Side-chain swaps in a nanobody against HapK

A tyrosine on a helix of HapK, a REDY-like protein from Hyphomicrobiales, faces both CDR2 and CDR3 of the nanobody reviewed here. Around it lies a mostly helical site of mixed nonpolar, polar and charged residues. All structures and binding outcomes described are computed predictions, and none comes from an experiment.

Target sequence: MHKMYVMYNLKPGVTMEQYRLWSKEIDQRITPGQPGMIRFEIYEMLGSETGGEPFLQIVEDIEVEDFDAWMETTRQQGMAYVESTLPSLIDESSRKIMYGKRIVADLPHGSRPPVPSLGFK

Starting nanobody: QVQLVQSGGGLVQAGGSLRLSCAASVRLSNFFGMGWYRQAPGKQRELVADILIFGFKLYADSGKGRFTISRDNAKNTVYLQMNRLKPEDTAVYYCHAVWPSGGFQIAWGQGTQVTVSS

Computed backbone of the complex, before any changes:
């Protein structure tokens, strides 16, 4: 399994309301059902630690069975409508894609690690 | 099965206008989106305009400001009004519609030639 992030800004003149509608009614109705998709969550970024606007407006938080297989799936007919409409909404030059693996901690099942007692009286 | 029947198109001088029509065999409210793609000789098929389920309209940059997509729900018909046509608009225009049925479904119209002479 691979973690993916797809990030971008909206095209000048496209409102977040227009993007939300396309995301909810088109992208999120089609993409989660495609082969190899495990989890597909879309985030509107609200701000940054440095203040003001986020430097990227949209983050797609994705988990797939395999990155290379998923990239091939995006070229298939099942994704054609999503892939053909997206360029009308986003600034393609801002689009970044990366993938990786979760770094897993070996933690006790179902438990939160206790806070160590420092023994102060 | 969903059938899409196109009409309109033809030959027009640069600066002229055409209106394309696409009639569906079912109610338009069944579709996520409906609109037009075009394909010029030697080029890839590209989106021209699309009207989404709640009436939102998407336009490719190539026709933005010149083309208007609209629908008439009573006639199950979507229209593309193309104004100030340029020779680079010459292409075969295909109506399409998409909807959920066992996943994702697409229907295409038969194609309509638009030729813009200089």
């Amino acid at each position: 399994m691979h973690k993916m992030y797809v990030m971008y800004n909206l095209k000048p003149g496209v409102t977040m309301e227009q993007y939300r509608l396309w995301s909810k009614e088109i992208d999120q109705r089609i993409t989660p059902g495609q082969p190899g998709m495990i989890r597909f969550e879309i985030y509107e970024m609200l701000g940054s630690e440095t203040g003001g606007e986020p430097f990227l407006q949209i983050v797609e938080d994705i988990e797939v069975e395999d990155f290379d297989a998923w990239m091939e799936t995006t070229r298939q007919q099942g994704m054609a409508y999503v892939e053909s409409t997206l360029p009308s909404l986003i600034d393609e030059s801002s689009r970044k894609i990366m993938y990786g693996k979760r770094i897993v901690a070996d933690l006790p099942h179902g438990s939160r690690p206790p806070v160590p007692s420092l023994g102060f009286k | 099965q969903v059938q899409l029947v196109q009409s309109g198109g033809g030959l027009v001088q640069a600066g002229g206008s055409l209106r394309l029509s696409c009639a569906a065999s079912v109610r338009l409210s069944n579709f996520f989106g409906m609109g037009w793609y075009r394909q010029a000789p030697g080029k890839q098929r590209e989106l021209v305009a699309d009207i989404l389920i709640f009436g939102f309209k998407l336009y490719a940059d190539s026709g933005k400001g010149r083309f208007t997509i609209s629908r008439d729900n009573a006639k199950n018909t979507v229209y593309l009004q193309m104004n100030r046509l340029k020779p680079e608009d010459t292409a075969v225009y295909y109506c399409h519609a998409v909807w959920p049925s066992g996943g994702f479904q697409i229907a295409w119209g038969q194609g309509t030639q638009v030729t813009v002479s200089s």

Numbering is sequential along each chain, not by an antibody scheme. The tyrosine is target Y81, met at the start by binder D50, H96, V98 and F104. The binder's CDR1 and CDR2 also reach the target stretch from Q18 to R29, while its framework residues Y37, L47 and D61 meet target S84, T85 and K11, respectively. Each round alters the running best, initially the starting nanobody, and is judged against it.

Round 1 makes the swap F32L in CDR1, where the phenylalanine rests against target I26 and R29. Predicted affinity increases, and the variant becomes the running best. The leucine keeps R29 and trades I26 for I30. Elsewhere, binder L58 gains target S88 and binder F104 gains target Q77, while binder H96 leaves target Y81. The smaller side chain may let the nanobody settle more comfortably against the helices.

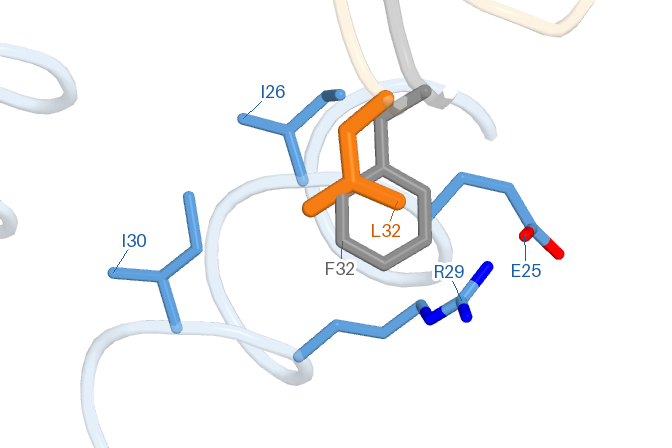
F32L beside target I26, R29 and I30, with the old side chain in gray, the new one in orange and target residues in blue. These views use one predicted model apiece and draw its polar contacts as dashes; the discussion ignores those that don't recur across predictions.

Round 2 tries F104S in CDR3, replacing a ring that touches target I30, Q77, G78 and Y81. The variant scores below the running best and is dropped. Serine stays against I30 and hydrogen bonds to the G78 backbone, but loses Q77 and Y81. The new bond probably cannot repay the loss of a broad aromatic surface.

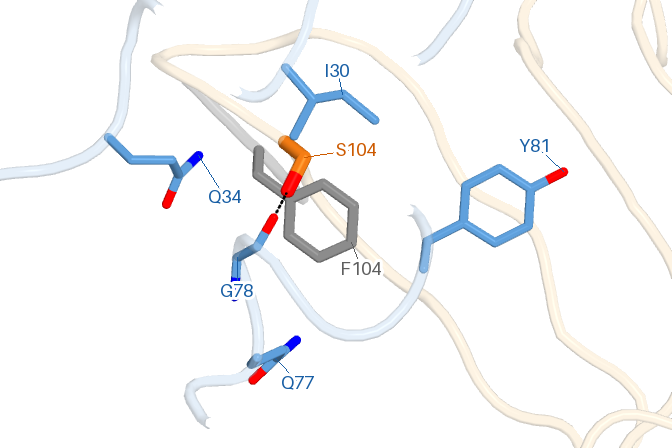
F104S with target I30, Q77, G78 and Y81.

In round 3, G33S adds a side chain to a CDR1 glycine that only grazes target Y81. Predicted affinity is essentially unchanged, so the glycine stays. The serine hydrogen bonds to Y81, and binder L47 gains contact with target T85. A hydroxyl must give up water to form such a bond, which may cancel the benefit.

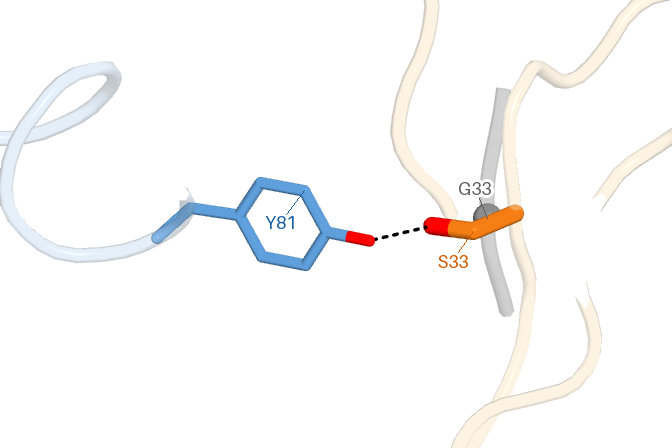
G33S next to target Y81.

Round 4 tests F56L in CDR2, where the phenylalanine lies against target Q18 and L89. This design is predicted to bind more tightly and takes over as the running best. Leucine retains Q18 and lets go of L89, while binder H96 returns to target Y81. The contacts do not clearly explain the gain, though a more compact nonpolar group may simply fit better here.

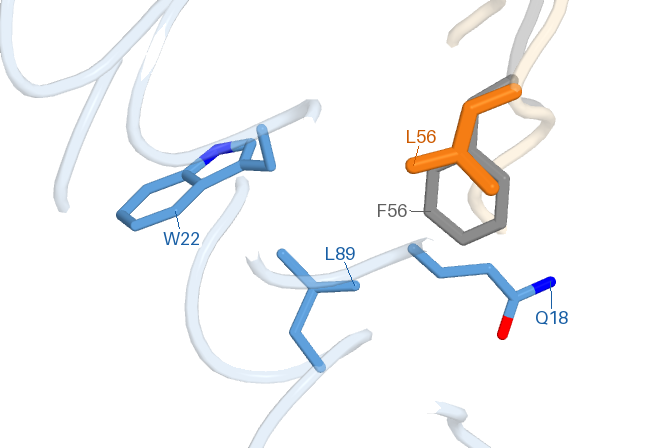
F56L among target Q18, W22 and L89.

Round 5 pairs F54Y with L58F in CDR2. Beforehand, binder F54 touches target E25, and binder L58 touches target T85, S88 and L89. The pair is strongly disfavored by the calculation and is discarded. Both new rings keep those partners, with the tyrosine adding target L21 and the phenylalanine target W22, but binder H96 loses target Y81. Extra bulk could be shifting the interface, although this round cannot assign the cost to either swap.

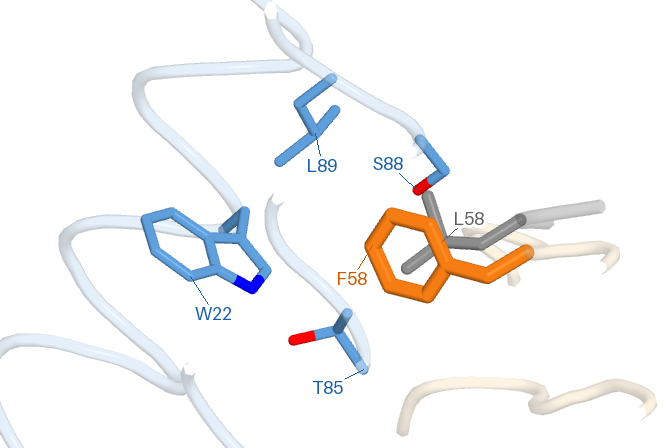
L58F, one of the paired swaps, with target W22, T85, S88 and L89.

Round 6 introduces V98Q at a CDR3 valine that sits against target Y81. The variant is predicted to bind more weakly, and valine is retained. Glutamine still touches Y81, so no lost contact accounts for the result. A plausible cause is the cost of partly burying an amide without a hydrogen-bond partner on the target.

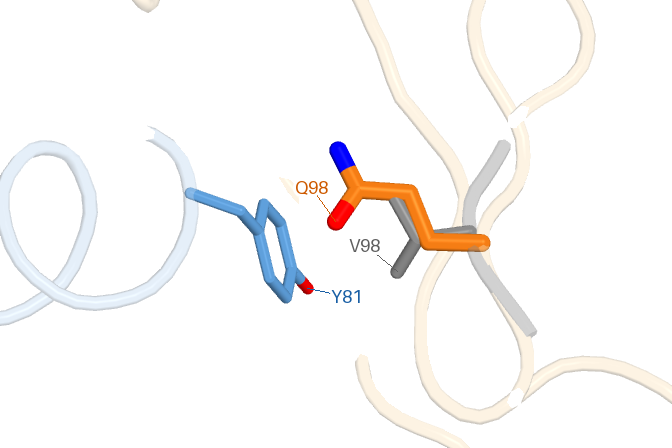
V98Q beside target Y81.

Round 7 combines L56Q and F104I. The leucine contacts target Q18, and the phenylalanine spans target I30, Q77, G78 and Y81. Predicted affinity decreases sharply, and neither swap is kept. Glutamine stays on Q18 and hydrogen bonds to its backbone, whereas isoleucine reaches only I30, which binder L32 no longer touches. Both the missing ring and the added polarity may contribute, in shares that cannot be separated.

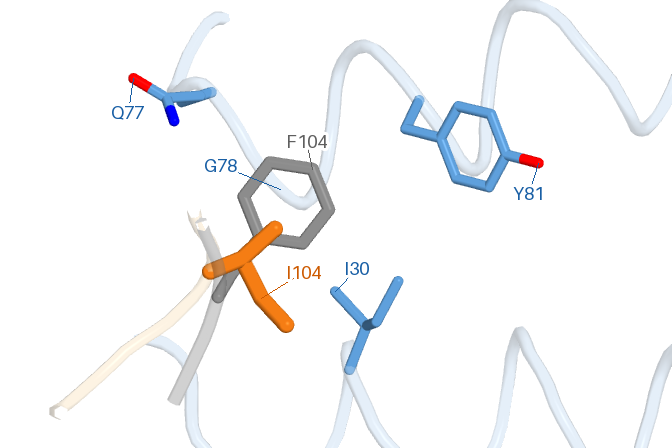
F104I, one of the paired swaps, with target I30, Q77, G78 and Y81.

Round 8 turns to D50R in CDR2, where the aspartate lies against target Y81 and hydrogen bonds to it. The result scores far below the running best and is set aside. Arginine still touches Y81 but bonds to target S84 instead. Binder Y37 loses its hydrogen bond and packing with S84, and binder L56 loses target Q18. The long, positive side chain appears to give up a useful bond while displacing a framework contact.

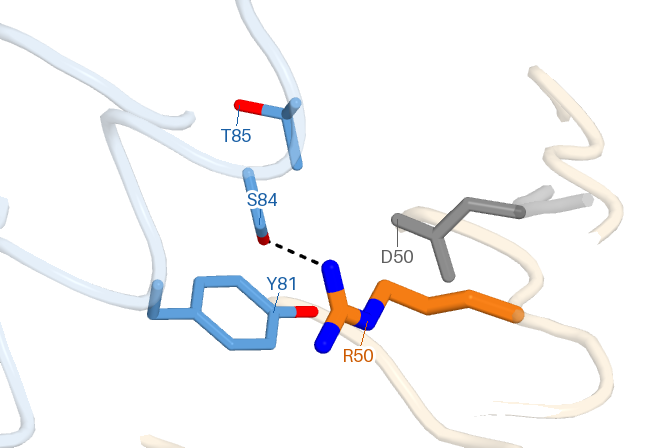
D50R with target Y81, S84 and T85.

In round 9 the swap is L58T, at the leucine that meets target T85, S88 and L89. It is disfavored by the calculation, so leucine remains. Threonine holds only S88, now with a hydrogen bond. The bond from the binder's Y59 backbone to S88 disappears, as does the salt bridge from binder D61 to target K11. Binder L56 also moves from target Q18 to L89, and binder L32 gains target I26. Threonine seems too short and polar to fill the leucine's place, leaving its neighbors to rearrange.

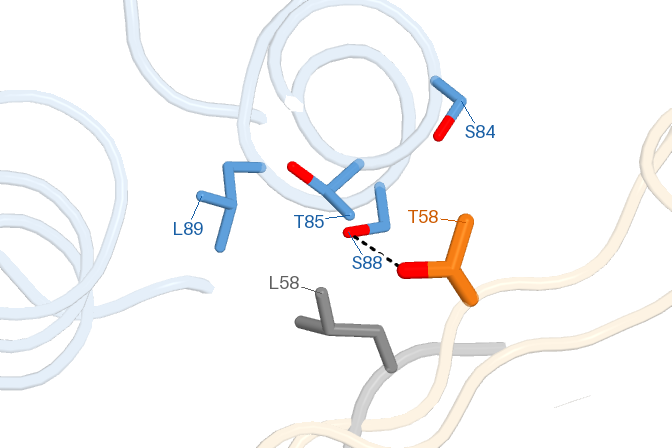
L58T alongside target T85, S88 and L89.

Round 10 makes F104Y, adding a hydroxyl to the ring that contacts target I30, Q77, G78 and Y81. It scores about level with the running best and is not adopted. Tyrosine lies against I30 and G78 and hydrogen bonds to the backbones of Q77 and G78. Its packing with Y81 is gone, and binder L32 loses I30. Gains and losses may balance, which suggests that either aromatic ring serves here.

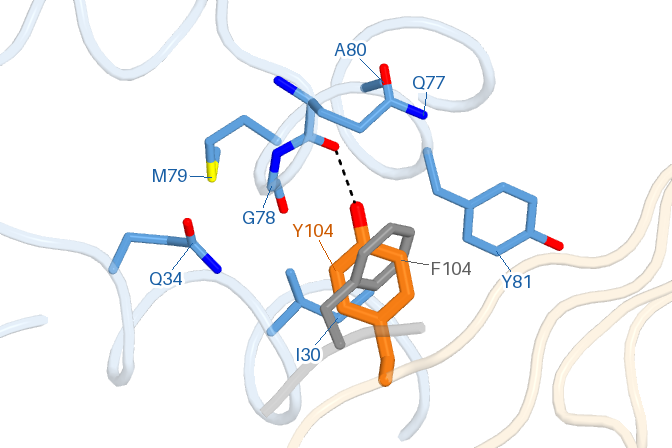
F104Y near target I30, Q77, G78 and Y81.

Round 11 changes adjacent CDR1 residues with L32T and G33Y. The leucine touches target R29 and I30, and the glycine just brushes target Y81. The variant is predicted to bind much more weakly and is dropped. No reliable placement on the target emerges, so its contacts are unknown. A tyrosine may not fit where glycine and serine do, and threonine offers less nonpolar surface, but neither effect is isolated.

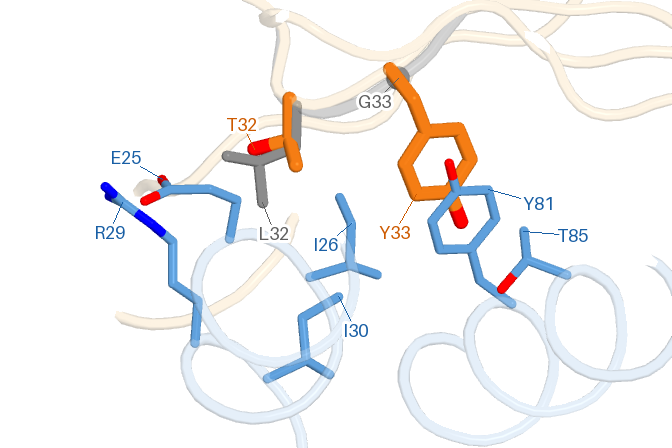
L32T and G33Y laid onto the earlier design's pose, with target I26, R29, I30 and Y81.

Round 12 applies L58Y to the leucine lying across target T85, S88 and L89. Predicted affinity decreases steeply, and the running best stands. The calculation cannot settle on a trustworthy binding arrangement here either. Crowding is a reasonable guess and would agree with round 5, where a ring also occupies this position.

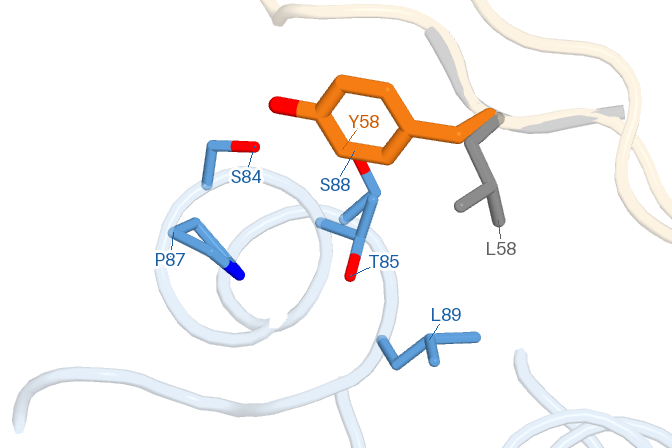
L58Y laid onto the earlier design's pose, with target T85, S88 and L89.

Round 13 tries D50L at the aspartate that hydrogen bonds to target Y81. The design scores below the running best and is not kept. Leucine touches Y81 but cannot supply the bond, while binder L32 loses target I30 and binder F104 loses target Q77. Both replacements for D50 give up this hydrogen bond, which suggests that it matters beyond simple contact with the ring.

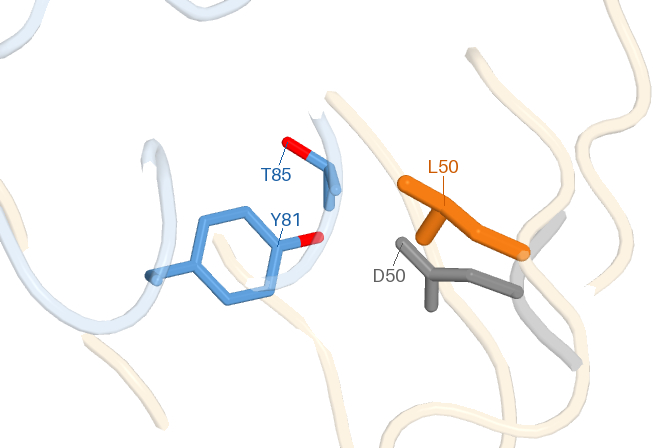
D50L beside target Y81 and T85.

Round 14 places L52S in CDR2, where the leucine nestles against target W22 and I26. The variant is predicted to bind more weakly, and leucine stays. Serine makes no lasting contact with the target. Binder L56 picks up W22, and the binder's Y59 backbone loses its bond to target S88. The likely cost is poorer coverage of a hydrophobic patch.

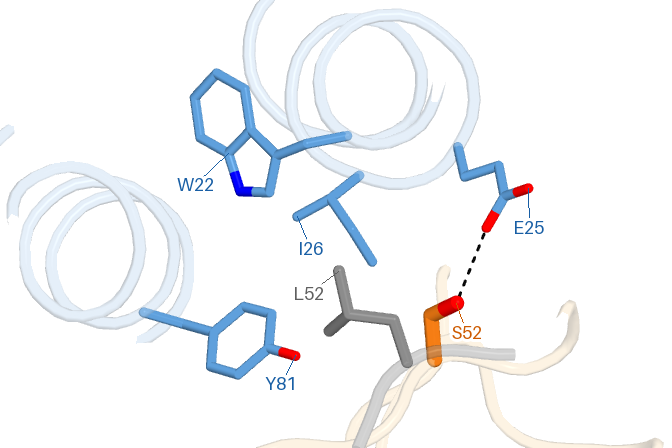
L52S with target W22, E25, I26 and Y81.

Round 15 tests L56N on the leucine touching target Q18. The swap is heavily disfavored by the calculation and is discarded. Asparagine only skims target Q18, L21 and W22, and the bond from binder Y59 to target S88 is lost. Because asparagine is close to leucine in size, polarity is the more likely problem beside these nonpolar leucine and tryptophan side chains.

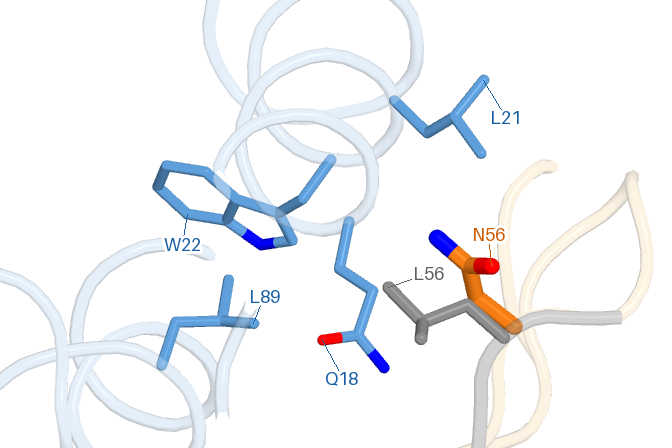
L56N among target Q18, L21, W22 and L89.

Round 16 brings I53R and F54K together in CDR2. The isoleucine makes only glancing contact with target E25, and the phenylalanine leans on that same glutamate. Predicted affinity increases greatly, and both swaps enter the running best. Each new side chain forms a salt bridge with E25, and the lysine also lies along E25 and target L21. Binder L56 gains target W22. Charge pairing probably outweighs both the arginine's nearness to the positive target R29 and the loss of the bond from binder Y59 to target S88. The credit belongs to the pair, since neither swap is tried alone.

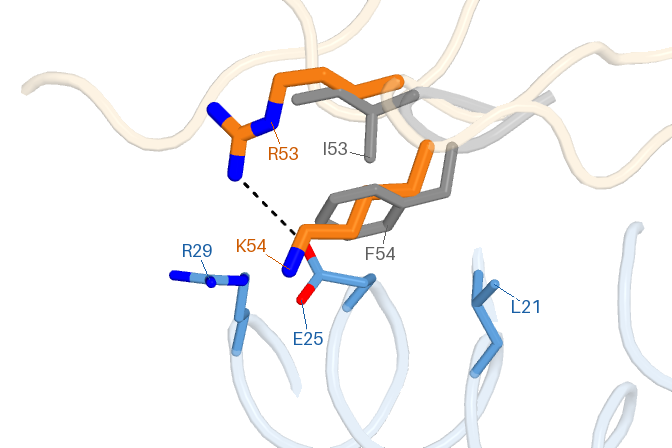
I53R and F54K with target L21, E25 and R29.

Round 17 couples L56S with H96K. Binder L56 now touches target Q18, L21 and W22, and binder H96 in CDR3 rests on target Y81. The variant scores far below the running best, so both swaps are dropped. Serine keeps only L21, and lysine scarcely reaches Y81. Thinner packing at both places is the likely reason. Round 15 makes the polar residue at binder position 56 a suspect, but the lysine's share is unknown.

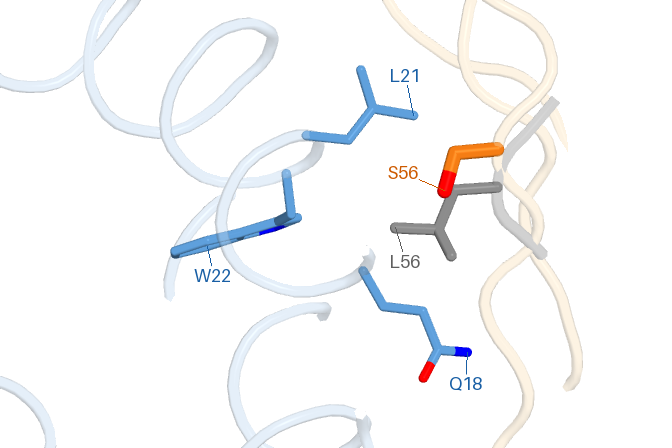
L56S, one of the paired swaps, with target Q18, L21 and W22.

Round 18 makes V98I, enlarging the valine that contacts target Y81. Predicted affinity stays about the same, and valine is kept. Isoleucine maintains the Y81 contact while binder F104 loses its own, so the added carbon may merely exchange one nonpolar contact for another.

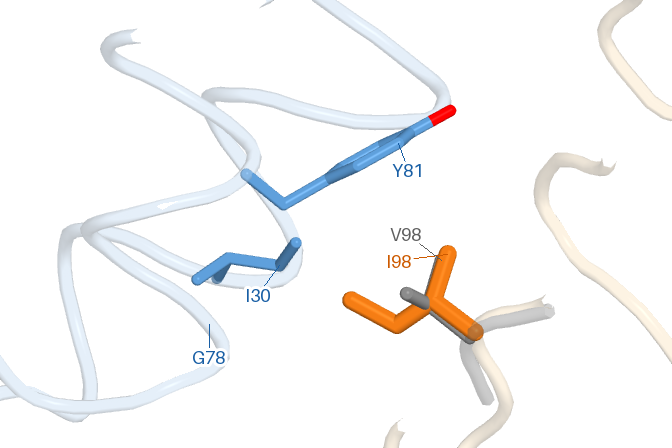
V98I near target I30, G78 and Y81.

The best design overall is the one from round 16, carrying F32L, I53R, F54K and F56L. It is predicted to bind far more tightly than the starting nanobody, and its interface is modelled with confidence.

Final nanobody: QVQLVQSGGGLVQAGGSLRLSCAASVRLSNFLGMGWYRQAPGKQRELVADILRKGLKLYADSGKGRFTISRDNAKNTVYLQMNRLKPEDTAVYYCHAVWPSGGFQIAWGQGTQVTVSS

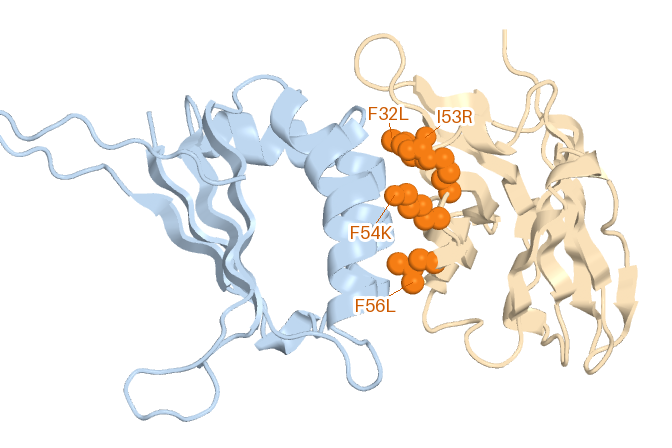
The whole final complex, with the target in pale blue, the binder in pale orange and the side chains that differ from the start as orange spheres.

The predictions favor a binder that surrounds target Y81, covers the neighboring nonpolar surface and offers positive charge to target E25. Around Y81, that means a hydrogen-bonding aspartate at binder position 50, valine or isoleucine at 98, and phenylalanine or tyrosine at 104, with glycine or serine at 33. Binder H96 belongs to this group too, though it is never varied alone. Leucine is the preferred residue among those tried at binder positions 32, 52, 56 and 58, and arginine at 53 with lysine at 54 supplies the charge. Binder framework residues Y37, L47 and D61 complete the modelled interface but remain untested.

The calculation disfavors polar replacements at binder positions 52, 56, 58 and 98, a ring at 58, removal of the ring at 104, and arginine or leucine at 50. Phenylalanine at 32 or 56 also scores below leucine. A new hydrogen bond is not enough to raise predicted affinity in these variants, and trading away nonpolar packing to obtain one is best avoided.